Client: Which surface of the target does the binder cover?

Consultant: A largely helical face of a STAS domain-containing protein from Paraburkholderia, with a hydrophobic patch bordered by charged side chains. The binder is an antibody Fv. All structures and binding changes here are computed predictions, unconfirmed by measurement.

Client: The target sequence is: MAHRDVLSTTLEHRGDALVVTLAGRLDSSVAEKFHQMLRDAIVPTVRRLVIDFNGLDYINSAGLRIVLMVGKQIHGAEGRVIFVGLHGIVEEVFGTCGFLIIFDTAPSLEAALGAP

The starting heavy and light chains are: VH: DVQLQESGPSLVKPSQTLSLTCSVTGDSITSRFRSWIRKFPGNRLEYMGYVLYSGFTLYNPSLKSRISITRDTSKNQYYLDLNSVTTEDTATYYCANGNQEYWGQGTLVTVSA VL: DIVLTQSPATLSVTPGNSVSLSCRASQSIEGILHWYQQKSHESPRLLIKATFFRNSGIPSRFSGSGSGTDFTLSINSVETEDFGMYFCQQINQGRFTFGGGTKLEIK

This is the structural model for those sequences.
């Protein structure tokens, strides 16, 4: 009965990759909590940040800002950021805000976890 | 190795449609989004638009009424159609992947009577 | 509309010296600015993404800096293969803008 947060986030370390799986909506109500979770999980050994958007149906400007800030953090440590599962309005928004020039995409989680 | 190669006419008459093909080898066109960029005489660049891996297109507003980017996944090709060309559309046309890591060699298209 | 103004239009340099290329935006673009190189008879290549971050395979002598409206591409100890055109670019709110370019040539 009780409503959960509008965003469900799962974090998994796989070797030098941090896999972030999102479901629901990434908006202003959850943005700071999401950002803090990622800051805590991005330890010095993380060389790849993989964000799986298959379950995410909505993102607003607050959510986009968090993705950009965390992506810049990984890039500043010479890492890679890879998106999988972009679709619907989230894909369109990532295109219009220029994220797809800044960050990489992959067709699947397994492709994102492979080289390079 | 990933390679992109533009093909199409080198000469197009004003008011016609400029149609170009980008052939991709070494990568599936649906694994990345794909773009078209052009370089005018005088070295000015214009990002024309792209097709996202879902098929959604995003066009430079300056071209929106004239441009179409489509693809054929069975041929691993994507296409540029630019309608109602004028001499101002004379340029070298490039295809590229979305992160612009891979570019074609470019093809010069001259719009002239 | 966001206009990117690059200066100087032409920059002559002796190999081994360092240079800085300027890109000025007509309004703040919040640090999402990219730098491209295009040598004669080659396709453009992405050098710096999001103001600061070298693209894969780009030598460390290239670096980017800036914020707000003022952005700089620096080339430390220019090599002969660095001569060519340099463009800045932004994408914001579905608008795609390149600067007019800076030609880097041998002095």
């Amino acid at each position: 009965m009780a409503h959960r947060d509008v965003l469900s986030t799962t974090l998994e370390h796989r070797g030098d990759a941090l896999v972030v799986t999102l479901a629901g909506r990434l908006d202003s109500s959850v943005a700071e909590k999401f950002h803090q979770m990622l800051r805590d999980a991005i330890v010095p050994t993380v060389r790849r940040l993989v964000i799986d958007f298959n379950g995410l149906d909505y993102i607003n400007s607050a959510g986009l800002r968090i993705v950009l800030m965390v992506g810049k953090q990984i890039h500043g440590a010479e890492g890679r950021v890879i998106f999988v599962g972009l679709h619907g309005i989230v894909e369109e928004v990532f295109g219009t805000c220029g994220f797809l020039i800044i960050f990489d995409t992959a067709p699947s989680l397994e492709a994102a976890l492979g080289a390079p | 190795d990933v390679q992109l190669q533009e093909s199409g006419p080198s000469l197009v008459k004003p008011s016609q449609t400029l149609s170009l093909t980008c052939s991709v080898t070494g990568d599936s066109i649906t694994s990345r989004f794909r773009s078209w960029i052009r370089k005018f005489p005088g070295n000015r660049l214009e990002y024309m638009g792209y097709v996202l891996y879902s098929g959604f297109t995003l066009y430079n507003p300056s071209l929106k009424s004239r441009i179409s980017i489509t693809r054929d996944t069975s041929k691993n090709q994507y296409y540029l159609d630019l309608n109602s060309v004028t001499t101002e559309d004379t340029a070298t046309y490039y295809c590229a992947n979305g992160n612009q890591e891979y570019w074609g060699q470019g093809t010069l298209v001259t719009v002239s009577a | 509309d966001i206009v990117l103004t690059q200066s100087p239009a032409t920059l002559s340099v002796t190999p081994g010296n360092s240079v800085s290329l300027s890109c000025r935006a007509s309004q703040s673009i919040e640090g999402i600015l990219h730098w491209y190189q295009q040598k004669s008879h080659e396709s453009p290549r992405l050098l710096i993404k999001a103001t600061f971050f070298r693209n894969s395979g780009i030598p460390s002598r290239f670096s980017g800096s800036g914020s707000g409206t003022d952005f700089t591409l620096s080339i430390n100890s220019v090599e002969t293969e660095d001569f060519g055109m340099y463009f800045c670019q932004q994408i914001n709110q579905g608008r795609f803008t390149f600067g007019g370019g800076t030609k880097l040539e041998i002095k």

How do they meet?

Consultant: With each chain numbered sequentially, the heavy chain covers target E91, E92, G95, L100 and D104. The light chain covers target I101 and I102 and reaches the helix bearing K72 and H75.

Client: The first step is heavy L52V, in CDR-H2. What happens?

Consultant: Predicted affinity is lower. Leucine rests against target E91, whereas the valine variant cannot be placed reliably. The shorter side chain may fail to reach, but that is an inference. The starting design remains the baseline.

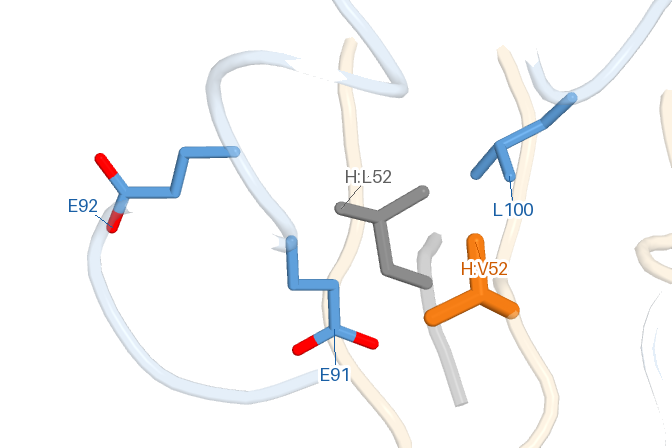
Heavy L52V near target E91, E92 and L100, with the old side chain gray, the new one orange and target residues blue. These views use one predicted model apiece and draw its polar contacts as dashes; the text goes by what most predictions agree on, which may be fewer bonds.

Client: What about heavy F33M with light F53M?

Consultant: The pair is predicted to boost binding and becomes the baseline. Heavy M33, in CDR-H1, keeps the contact with target L100. Light M53, in CDR-L2, stays against target K72 and H75 and exchanges G76 for I102. Flexible methionines may fit these surfaces better than rigid rings, though neither can be credited separately. Light R54 also trades its salt bridge to target E78 for a backbone hydrogen bond with H75.

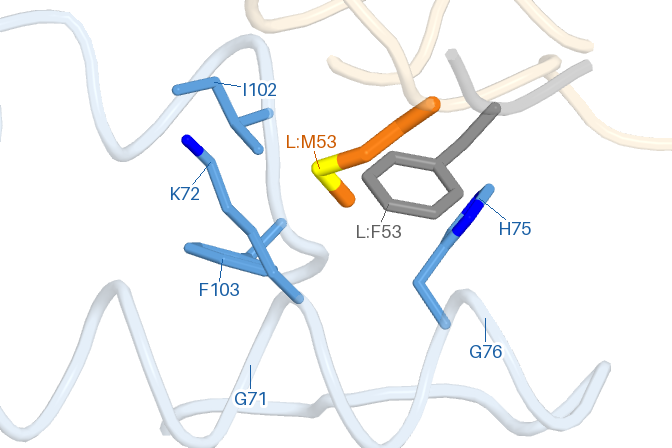
Light F53M beside target K72, H75, G76 and I102.

Client: And heavy F56L with light I91K?

Consultant: That design is predicted to bind far more weakly and is dropped. Heavy F56 lies over target E91 and E92, and light I91, in CDR-L3, meets G98 and I101. The variant's placement is too uncertain to describe. Burying a charge against a hydrophobic patch could be costly, but so could losing the ring.

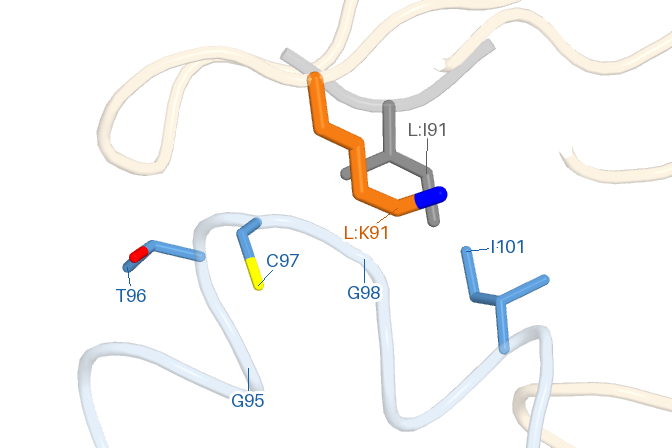
Light I91K near target G95, T96, G98 and I101.

Client: How do heavy S31Y and heavy G98L fare?

Consultant: They are predicted to be tolerated, without real gain, so the baseline stands. Serine only grazes the target, while tyrosine spreads over A106, P107, A111 and A115. Leucine, in CDR-H3, firms up a faint contact with target I101. The contacts do not explain why this extra coverage brings nothing.

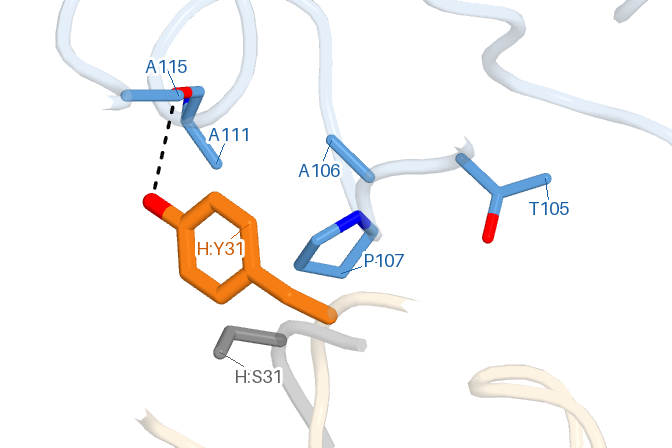
Heavy S31Y beside target A106, P107, A111 and A115.

Client: What does light G94N do?

Consultant: It is predicted to diminish binding and is not kept. This CDR-L3 glycine makes a backbone-to-backbone hydrogen bond with target T96. Asparagine leans on T96 without that bond, and heavy L58 loses its own T96 contact. Glycine may allow a loop shape that side chains disturb.

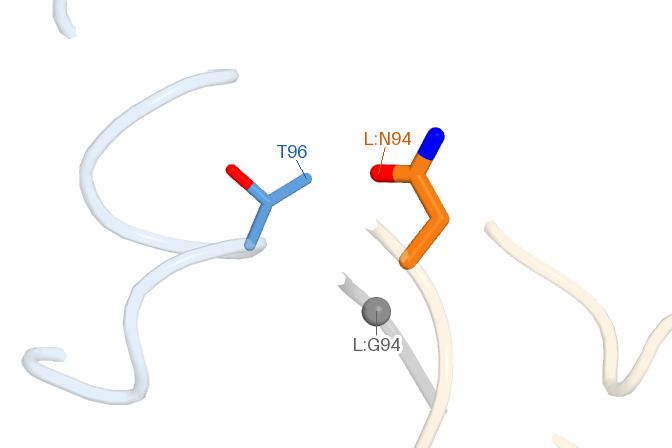
Light G94N next to target T96.

Client: And light I91F together with light G94L?

Consultant: Predicted affinity is lower, so both are discarded. Phenylalanine adds target G95, T96 and C97 to isoleucine's contacts, while leucine touches T96 but forfeits the backbone bond. Crowding or the missing bond could be responsible.

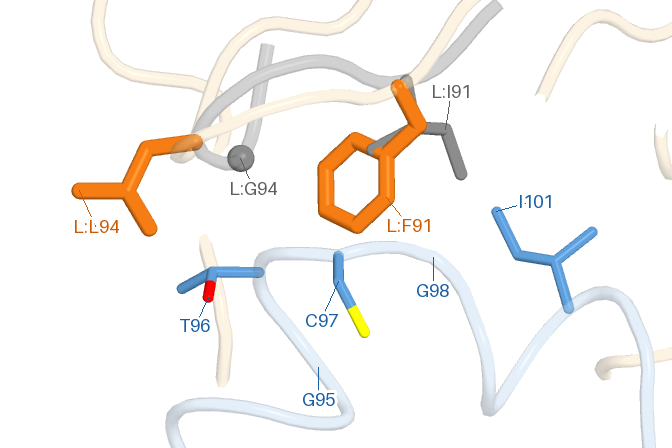
Light I91F and G94L against target G95, T96, C97, G98 and I101.

Client: What follows from heavy Y50D?

Consultant: It is predicted to be damaging, and the baseline holds. In the baseline this CDR-H2 tyrosine touches target L100, whereas aspartate finds no lasting partner. A short, charged side chain probably suits this nonpolar neighborhood poorly.

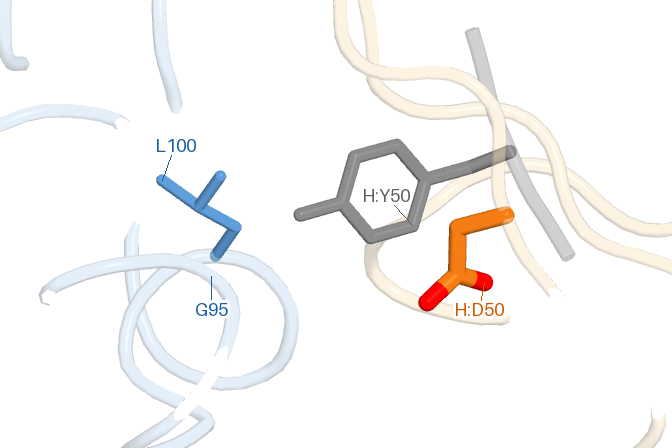
Heavy Y50D near target G95 and L100.

Client: Suppose heavy N99Y comes with light G94R.

Consultant: Predicted affinity is about the same, and neither is adopted. In CDR-H3, asparagine's hydrogen bond to target D104 gives way to tyrosine lying along I102, F103 and D104, with a backbone bond to L100. Arginine loses glycine's bond and only brushes target T96. A gain and a loss may cancel.

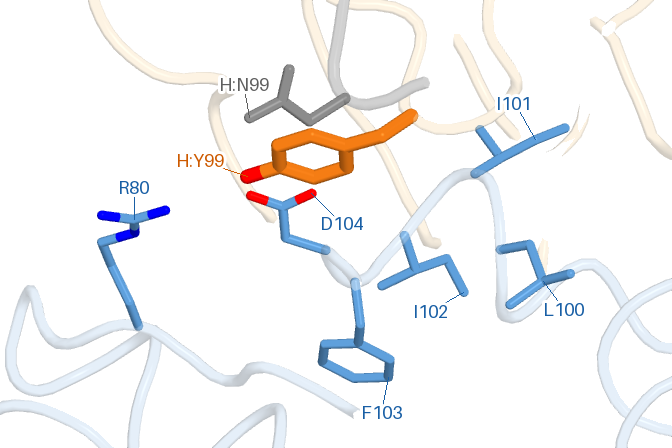
Heavy N99Y beside target L100, I102, F103 and D104.

Client: What about heavy L52W and light Q93R?

Consultant: The pair is predicted to bind more weakly and is set aside. Tryptophan keeps leucine's contacts with target E91, L100 and T105 and adds a hydrogen bond to E91. Light position 93 scarcely reaches target T96 either way. These contacts leave the decline unexplained.

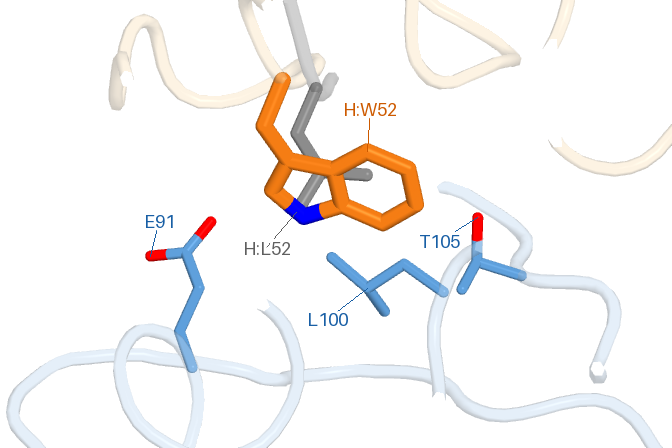
Heavy L52W among target E91, L100 and T105.

Client: And light I91M alone?

Consultant: It is predicted to be tolerated, with no clear advantage, so isoleucine stays. Methionine holds target I101 but lets go of G98. Another hydrophobic side chain of similar size seems to serve about equally well.

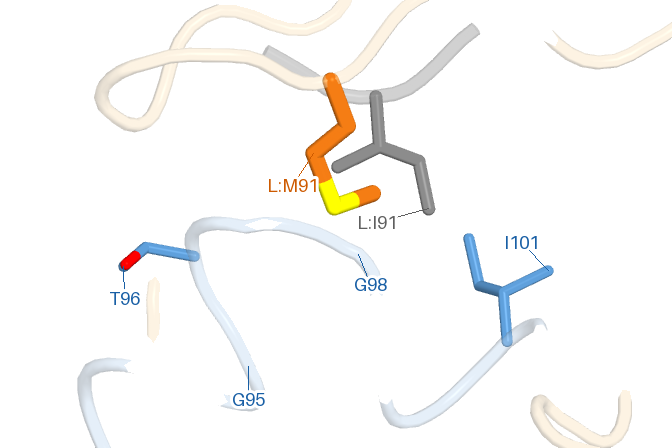
Light I91M near target G98 and I101.

Client: How does heavy G98Q compare?

Consultant: Predicted affinity is higher, making this the baseline. Glycine skims target L100 and I101, and glutamine only skims I101, so the benefit may be indirect. Heavy R32 leaves the like-charged target R80 and hydrogen-bonds to the T105 backbone. Heavy Y50 regains a bond to the target G95 backbone, although heavy N99 loses its bond to D104.

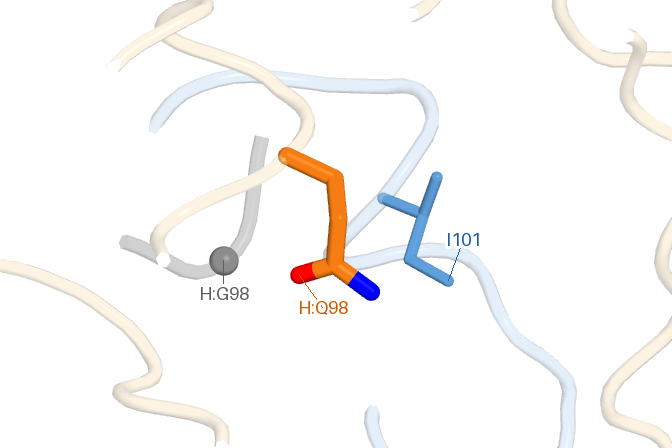
Heavy G98Q near target I101, with the old binder laid onto the new pose.

Client: What happens with heavy Y50H and light I91T?

Consultant: Together they are predicted to be advantageous, and both carry forward. Histidine gives up tyrosine's hydrogen bonds to the target G95 and T96 backbone, retaining only a faint G95 contact. Threonine, branched like isoleucine, still meets target I101. Heavy Q98 now rests on target L100 and hydrogen-bonds to T105. The smaller side chains may let the binder settle differently, but their contributions cannot be separated.

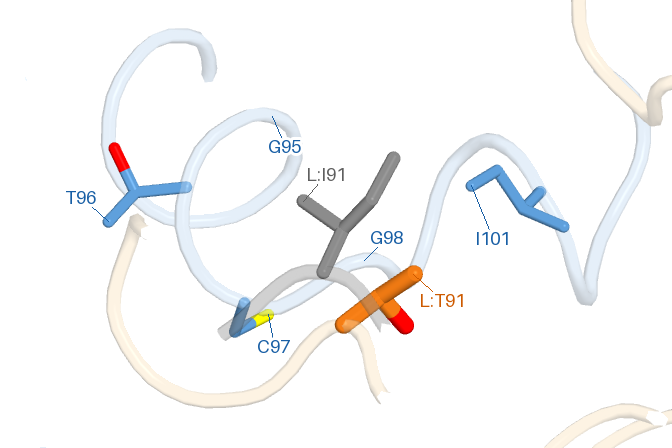
Light I91T beside target G95, T96, G98 and I101.

Client: What does heavy N99K bring?

Consultant: Predicted binding is essentially unchanged, so asparagine remains. Lysine replaces a contact with target I101 by a salt bridge to D104, while heavy S31 and R32 lose hydrogen bonds to target T105. The new charge pair may merely repay those losses and the cost of shedding water.

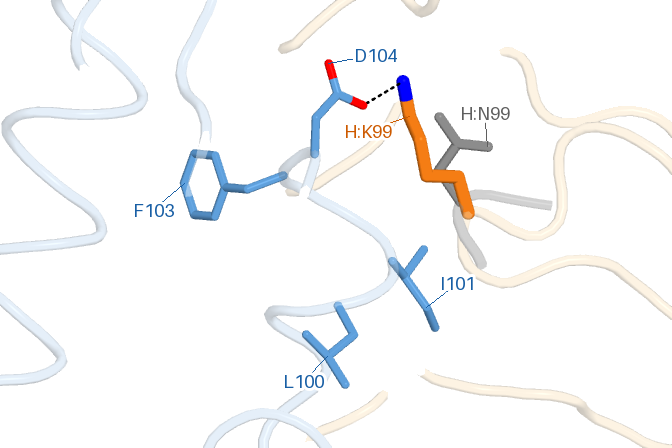
Heavy N99K near target I101 and D104.

Client: And light T91A?

Consultant: This substitution is predicted to diminish binding, and threonine stays. Alanine loses target I101 and hardly reaches C97 and G98. Light F96 picks up target G98, apparently without compensating. This position seems to need enough side chain to reach I101.

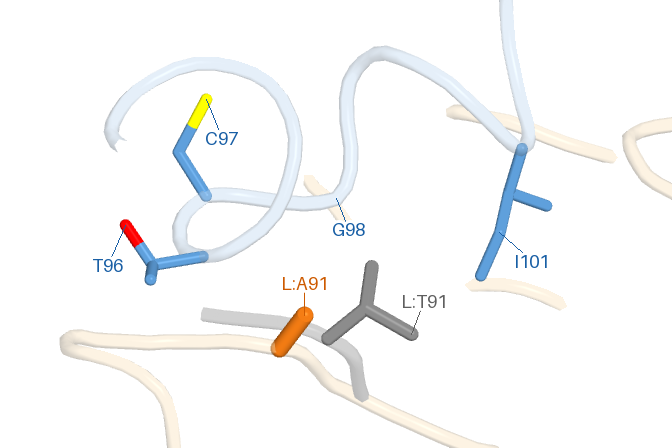
Light T91A near target C97, G98 and I101.

Client: What about heavy S54R with light I32L?

Consultant: They are predicted to be tolerated but no better, leaving the baseline in place. In CDR-H2, arginine swaps serine's hydrogen bonds with target E91 for a salt bridge and also touches H87. In CDR-L1, isoleucine's contact with target F99 becomes a loose association of leucine with L68, C97, F99 and I102. Light T91 also loses target I101, so looser packing may offset any electrostatic gain.

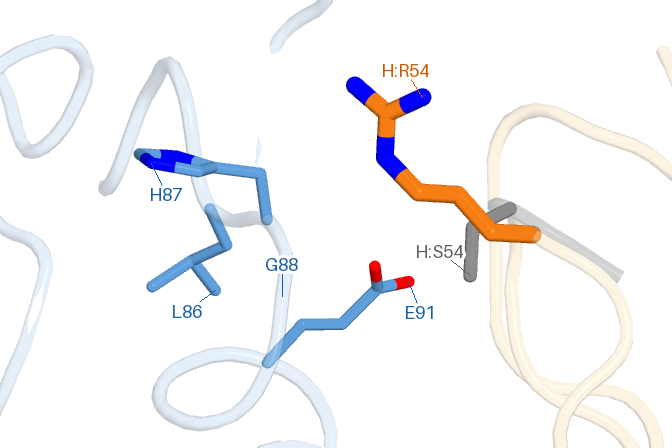
Heavy S54R beside target H87 and E91.

Client: And heavy Q100M with light F96W?

Consultant: That design is predicted to bind more tightly and becomes the baseline. Methionine keeps glutamine's contact with target I101, offering it a less polar partner. Tryptophan, in CDR-L3, retains target T96 and I101, adds G98, and hydrogen-bonds to the T96 backbone, which phenylalanine's ring cannot do. Heavy R32 also trades its bond to target T105 for a salt bridge with E91. Either substitution could carry the gain.

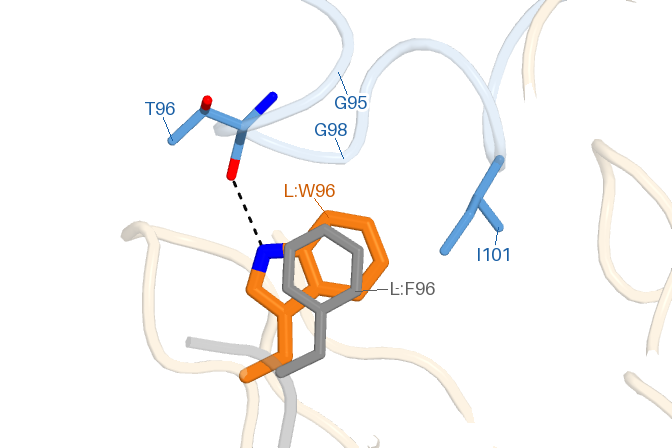
Light F96W against target T96, G98 and I101.

Client: Which design is best overall?

Consultant: This last baseline, whose predicted affinity is far higher than the starting design's and whose modelled interface is confident. It carries heavy F33M, Y50H, G98Q and Q100M, and light F53M, I91T and F96W.

Its sequences are: VH: DVQLQESGPSLVKPSQTLSLTCSVTGDSITSRMRSWIRKFPGNRLEYMGHVLYSGFTLYNPSLKSRISITRDTSKNQYYLDLNSVTTEDTATYYCANQNMEYWGQGTLVTVSA VL: DIVLTQSPATLSVTPGNSVSLSCRASQSIEGILHWYQQKSHESPRLLIKATFMRNSGIPSRFSGSGSGTDFTLSINSVETEDFGMYFCQQTNQGRWTFGGGTKLEIK

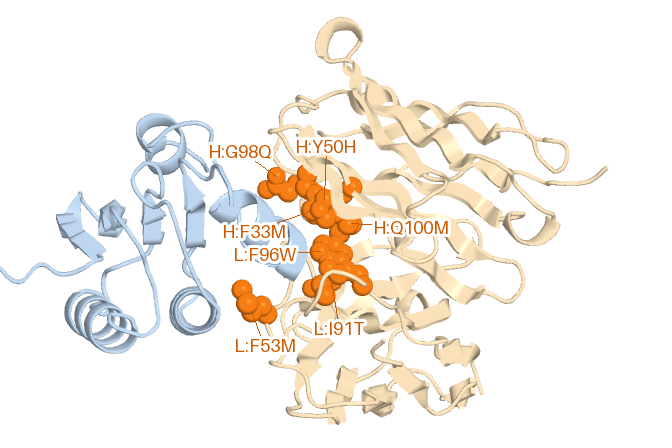
The whole final complex, with the target pale blue, the binder pale orange and side chains that differ from the start as orange spheres.

Client: So what does this target want from a binder?

Consultant: The predictions favor close, uncharged packing around target L100, I101 and I102. Heavy M33 and Q98 cover L100, heavy M100 and light W96 cover I101, and light H34, A50 and M53 surround I102, with M53 extending to K72 and H75. The methionines and tryptophan all arrive in paired substitutions, so their individual value is uncertain.

Around that core, the predictions favor polar partners: light W96 for the target T96 backbone, heavy Q98 for T105, and heavy R32 and S54 for E91. They also favor keeping leucine at heavy 52, glycine at light 94, and a modest uncharged side chain at light 91 that reaches target I101.

They disfavor valine at heavy 52, aspartate at heavy 50, asparagine at light 94 and alanine at light 91. Lysine or phenylalanine at light 91 is suspect too, though each appears only in a pair. Extra contacts or salt bridges at the rim do not by themselves ensure higher predicted affinity.